The target is pre-mRNA-splicing factor 38.

Target sequence: MGRPAVHQASERQFLDERGSSSRLAPNGLNPARIMEKAVVDRIVDSYFWKEQCFGLNEADIVDRVVDHVHFVGGITGASQKPTPFLCLALKLLQLAPGDDVLAEYLHFGGDKFKYLRALALFYVRLTRTPKDVYATIEPFLEDYRKLRRKGRAGTSLTYVDDFADDLLVKDRVCATSLYKLTKRDVLEDLDLLSPRVSPLGDLEDLLEEEEEEEEEEEGEGGEEEEVKRRRKKSETRSIAHPASRPTSP

Starting binder: MDIFEEIEKLLKDIKKELSPKNYEVYRDLESMLDKAKEYKDDPERMEKYLKLAILVMMRFASPGDKRILRELLEKVDEEVSREIREENER

The two are predicted to dock like this:
Amino acid sequence: MGRPAVHQASERQFLDERGSSSRLAPNGLNPARIMEKAVVDRIVDSYFWKEQCFGLNEADIVDRVVDHVHFVGGITGASQKPTPFLCLALKLLQLAPGDDVLAEYLHFGGDKFKYLRALALFYVRLTRTPKDVYATIEPFLEDYRKLRRKGRAGTSLTYVDDFADDLLVKDRVCATSLYKLTKRDVLEDLDLLSPRVSPLGDLEDLLEEEEEEEEEEEGEGGEEEEVKRRRKKSETRSIAHPASRPTSP
Amino acid sequence: MDIFEEIEKLLKDIKKELSPKNYEVYRDLESMLDKAKEYKDDPERMEKYLKLAILVMMRFASPGDKRILRELLEKVDEEVSREIREENER
């Protein structure tokens, strides 16, 4: 997996300016091979890449996200056009920013820039070890803000917490295959991660005995349903690990 | 002391230690600092370029220089936050 590909040796326009394709990411993957060749080819041939992604540094990334990223997504539409989100993810693979830069992206402008956060979470998932992926991404399972997502059928709604959860549980996000994460409980057994703690602590787990009182059926109105959704998701996530499925025969 | 002068001094230290394969990092850092100077009248943009330049420098700096960069980063946050509050007063 860490070998330079023919693609790296034969295509000068695919060489990054920082030499990142000749170094392994912290998780041991080669950044030049994290995205599939067909995806990279579409990105580097796109108008957005050619017009907006040349010569960027880590500060320029922020401007490009603010100005051009209005949805998360991979390759969309009948024309198979890469989203600006995915293009900038490839640029980040070339820049290979360190943890301090990624932390700044995650909280930039007092947490104001949710698409920059989403981009940083995506990059962390692609390049960091399982321990760091869980530690970095899990706090954002409490960010309930809306995101637009561009897919095959057009633009749809998702959320920051759903996007973060997708990165932890799915094997493919934004046209990119995700490496298999070590299960969280294995990392806990090795003392690499602390157990997740419910906002209410262990008391709620002990008080949930035989029967939960079921809520009434949904009310009318989208705003009330949105509040219920946020409350249910918060309760679900604090009770269950997102990456583990308790199975007891 | 001018925070730009301190950062430029540290950048020269980093340049002396950079390998040829990392020279483009130095050029990018100079560009970030130049843009921060251009935005002296725009504290939010100045902060962005200055903070991210410092954070990139930390990756290449010696342990002693990293400590200085962390102190400068803290000064940048405090200075810009104060200026924004004062500008928004009234």

All structures here, and all judgments of whether a mutation helps, harms or preserves binding, are computed rather than measured.

Due to E24D+K48E+L55Y, the predicted interaction is severely undermined. No reliable pose emerges, so only the old contacts offer clues. In the binder's third helix, K48 forms a salt bridge with target D63 and L55 rests against target D100 and E104. Reversing the charge at 48 plausibly turns attraction into repulsion, though the bulky tyrosine or the shorter acid at 24 may also contribute. The starting binder remains the current lead.

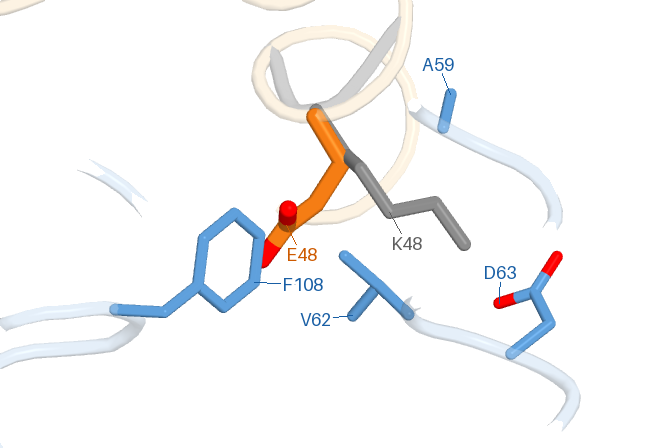
K48E overlaid on the earlier pose near target V62, D63 and F108, with the old side chain gray, the new one orange and target residues blue. These views use one predicted model apiece and draw its polar contacts as dashes; the text goes by what most predictions agree on, which may be fewer bonds.

Predicted affinity following E24N+V25W+Y49V turns out much lower, and the mutant is dropped without a dependable pose. Binder Y49 hydrogen-bonds to target D60 and D63, which valine's side chain cannot do. In the second helix, tryptophan may also crowd the spot where V25 meets target R18.

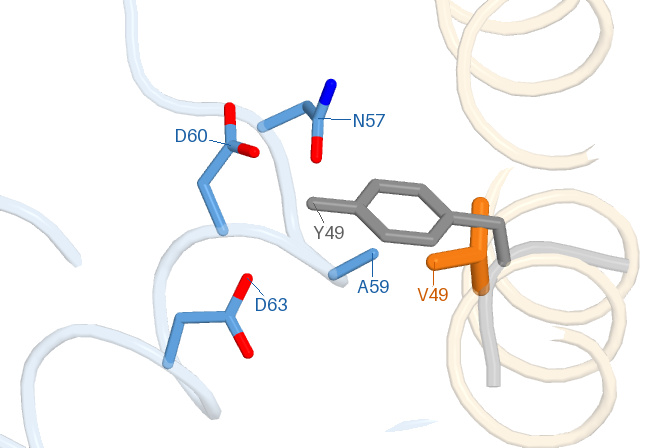
Y49V overlaid on the earlier pose near target A59, D60 and D63.

All told, the R45I mutant is predicted to bind more strongly, and it becomes the current lead. The arginine, in the third helix, has no stable partner, whereas isoleucine lies against target F113. Binder K35 also picks up a salt bridge to target D63 as K48 loses its own. The likely lesson is that an exposed aromatic ring rewards a hydrophobic neighbor.

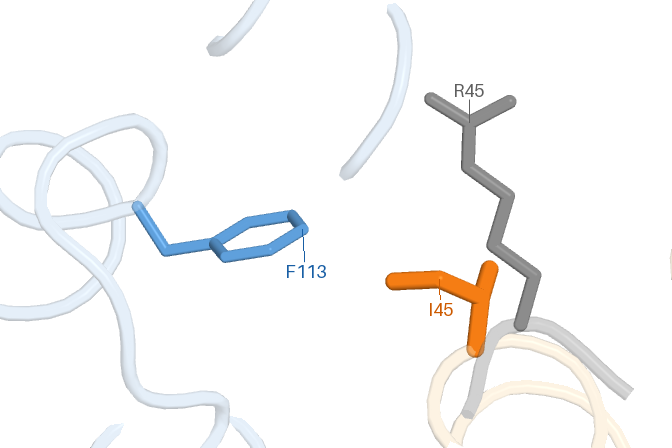
R45I beside target F113, with the old binder overlaid on the new pose.

Computed against the current lead, N22F+K35E+L55I is strongly negative for binding and is discarded. The model cannot place it with confidence. K35E puts an acid where the binder pairs with target D63, making repulsion a reasonable suspect. However, the mutant also enlarges a loop residue that grazes the target and reshapes the side chain lying on target V101.

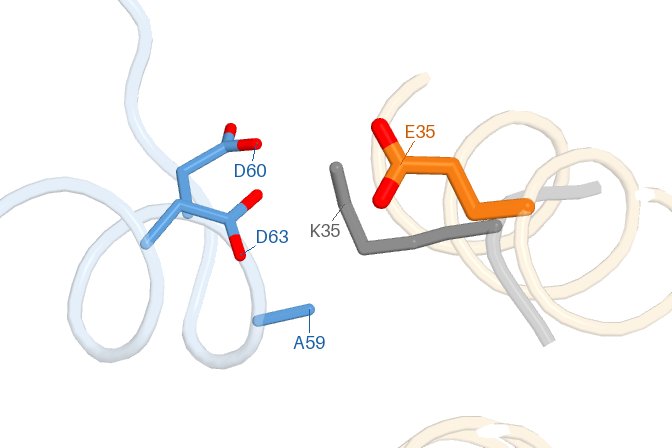
K35E overlaid on the earlier pose near target A59, D60 and D63.

For M32Q+K51R+L55T, the prediction is greatly weakened binding with no trustworthy pose, so the current lead stays. Binder M32 covers target N57, E58 and A59, while L55 covers target D100, V101 and E104. Both replacements are more polar and may pack less well. K51R keeps the charge that pairs with target E104, and its own effect cannot be separated.

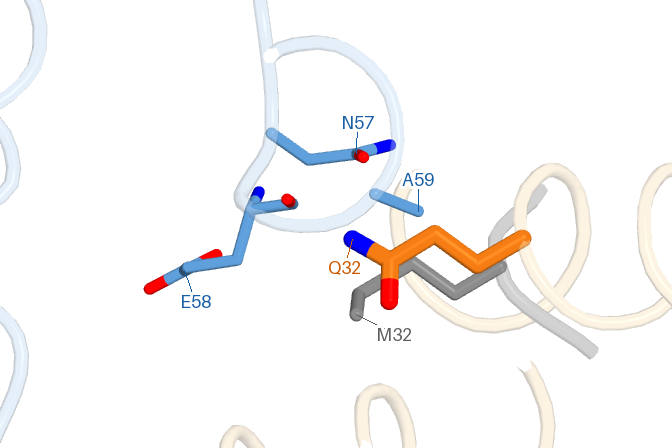
M32Q overlaid on the earlier pose near target N57, E58 and A59.

Due to M32Q+V56H+R59N, the modelled interaction is badly undermined, and this mutant is also set aside with its pose uncertain. Binder R59 forms salt bridges with target D16 and E58 and hydrogen-bonds to nearby serines. Asparagine has neither the charge nor the reach to replace it. The other mutations disturb packing around target E58.

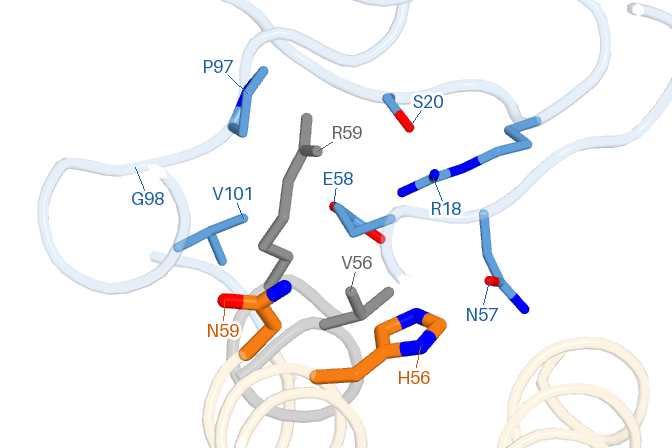
R59N and V56H near target R18, S20, N57, E58 and V101.

Predicted affinity following D28N+K48L+Y49H turns out lower, leaving the current lead in place. Binder N28 still touches target N57, and H49 retains the hydrogen bond to target D63. L48 gives up a hydrogen bond to the backbone of target F108 but nestles among V62, F108 and F113. Elsewhere, binder K35 loses some packing and L52 leaves target F108, although Y39 and D42 gain polar contacts. This mixed exchange does not clearly explain the decline.

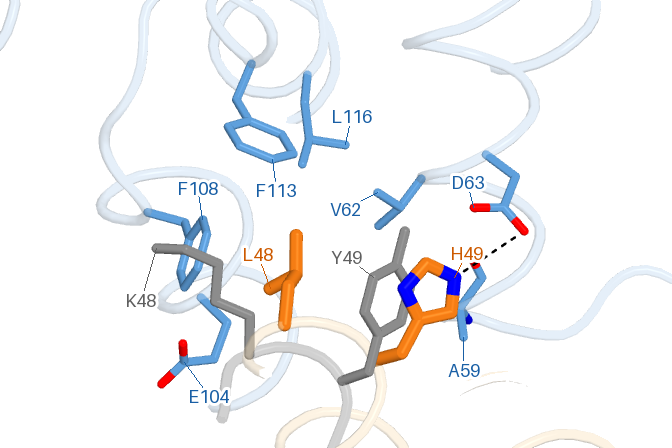
Y49H and K48L near target A59, V62, D63, F108 and F113.

All told, the S31Y+K48L+V56H mutant is expected to bind far more weakly and is not kept. It has no convincing pose. Binder S31 only brushes target N57 and V56 sits against target E58, so larger rings may not fit there. The preceding mutant retains a pose with K48L, which casts more suspicion on the other mutations.

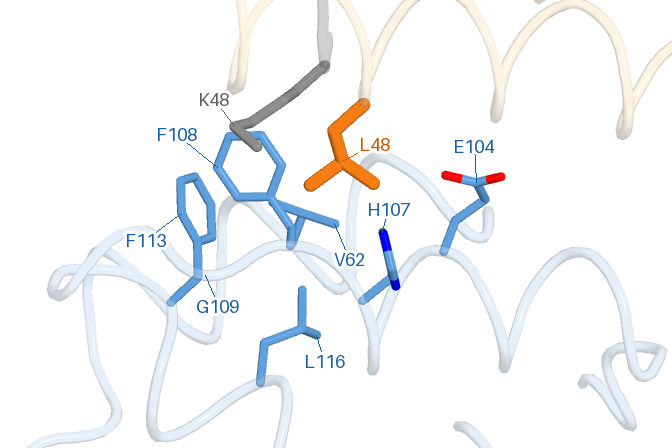
K48L near target V62, F108, F113 and L116.

Computed against the current lead, E87I is strongly negative for binding and is rejected. Neither side chain at this position in the fourth helix makes a lasting target contact. Binder K35 and L52 lose touch with target A59, and R59 loses its salt bridge to target D16. Any effect is presumably indirect, and the contacts do not explain its size.

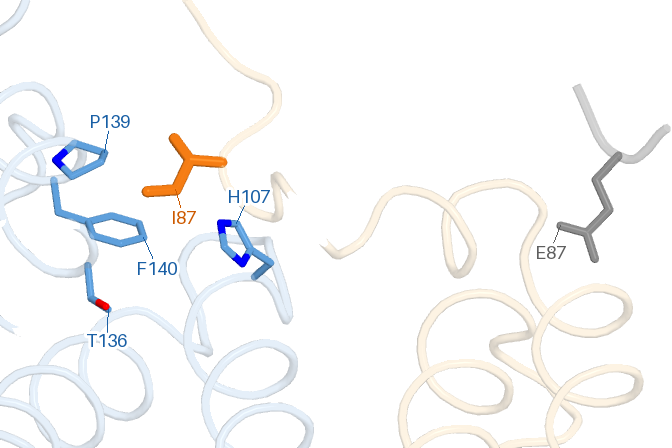
E87I with target H107, T136, P139 and F140, with the old binder overlaid on the new pose.

For V25A+K35L+F60L, the call is a steep fall in predicted binding, with no reliable pose and no change of lead. Leucine at 35 cannot form the salt bridge to target D63. Binder V25 and F60 both lean on target R18, and shrinking them probably removes packing too.

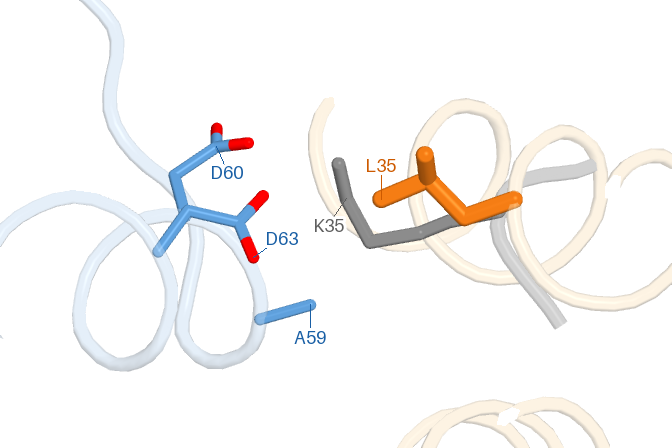
K35L overlaid on the earlier pose near target A59, D60 and D63.

Due to E44D+K48L+L52V, the predicted interaction is reinforced, and this mutant becomes the current lead. The pose shifts. Binder D44 forms a salt bridge with target K112 and touches F108 and F113, where the glutamate had no steady partner. L48 fits among target V62, F108 and F113, while the smaller V52 trades target Y105 and F108 for E58 and V101. Binder Y39 and D42 gain links to target D63 and K112, respectively, as K35 leaves D63. Since K48L also appears in weaker mutants, its value may depend on its neighbors, and the credit belongs to the combination.

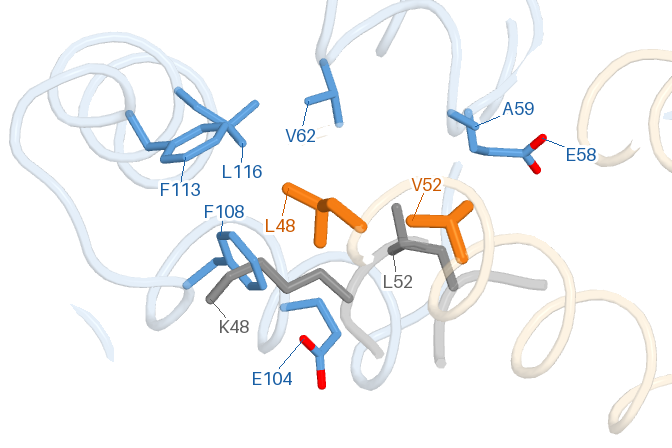
L52V and K48L near target E58, A59, V62, F108 and F113.

Predicted affinity following E47N turns out essentially unchanged, so the current lead is retained. Both glutamate and asparagine rest on target F108, suggesting that this contact does not need a charge.

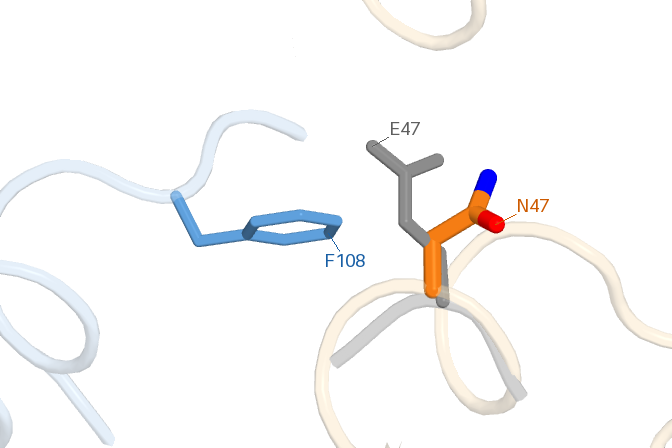
E47N beside target F108.

All told, the E24L+M32H+K51A mutant is predicted to bind much more weakly and is dropped, its placement unresolved. Binder E24 has no steady contact to lose. Histidine, however, replaces the flexible methionine on target N57 and A59, and alanine is probably too short to reach target E104 as K51 does.

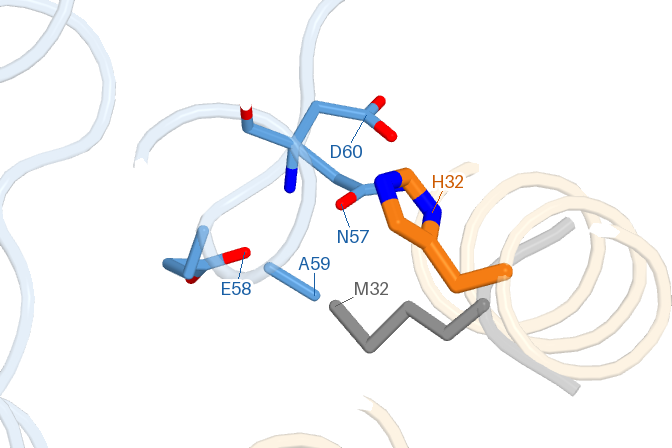
M32H overlaid on the earlier pose near target N57, E58, A59 and D60.

Computed against the current lead, D42E is about flat for binding and is not adopted. The aspartate in this binder loop pairs with target K112, while the longer glutamate finds no stable partner. That salt bridge appears dispensable, perhaps because binder D44 also engages K112.

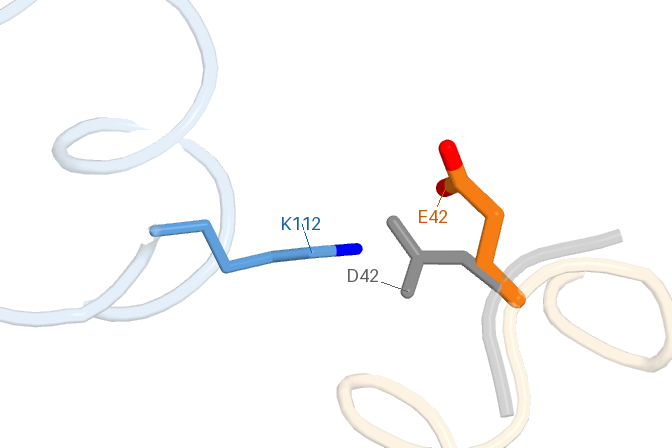
D42E near target K112.

For K35R+K51R+I84Y, the call is improved predicted binding, and the mutant becomes the current lead. As the pose shifts, binder position 35 switches its salt bridge from target D60 to D63, though it stays near the like-charged target R64. R51 adds a salt bridge to target E104 and packing on F108. Arginine's reach and broad, flat charged group plausibly suit both sites. Y84, like the isoleucine before it, has no steady contact. No mutation is isolated here, and K51R also occurs in an earlier, much weaker mutant.

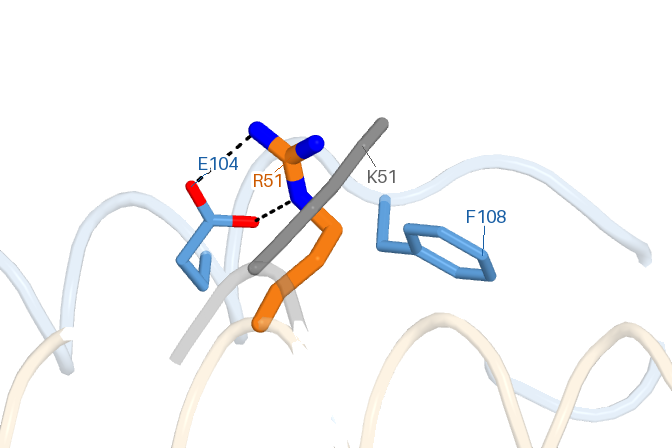
K51R beside target E104 and F108.

The best design overall carries K35R+E44D+R45I+K48L+K51R+L52V+I84Y. It has a confidently modelled interface and is predicted to bind far better than the starting binder.

Final binder: MDIFEEIEKLLKDIKKELSPKNYEVYRDLESMLDRAKEYKDDPDIMELYLRVAILVMMRFASPGDKRILRELLEKVDEEVSREYREENER

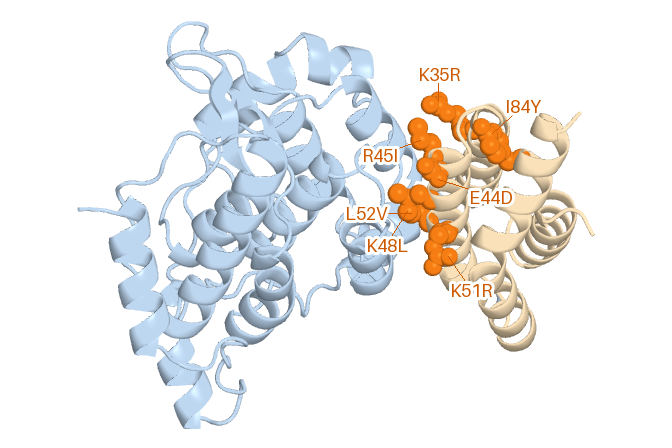
The final complex, with the target pale blue, the binder pale orange and side chains that differ from the start as orange spheres.

Against this target, the predictions favor a hydrophobic third-helix face bordered by charged and hydrogen-bonding residues. Binder I45 and L48 cover the patch formed by target V62, V66, F108 and F113, with isoleucine at 45 the only gain traced to a single mutation. Compact V52 and L55 meet target V101, and M32 covers target N57 and A59. Around them, the favored design offers arginines to the target's acids: R35 to D63, R51 to E104, and R59 to E58 and D100. Binder Y39 and Y49 add hydrogen bonds to target D63 and D60, respectively, while positions 42 and 47 tolerate the modest polar swaps tried.

The predictions disfavor mutants that put acids at binder positions 35 or 48, strip the positive charge from 35, 51 or 59, or replace M32, Y49, L55 or V56, although all these warnings come from combined mutations. E87I shows that even a residue with no steady target contact can be costly to change in the model.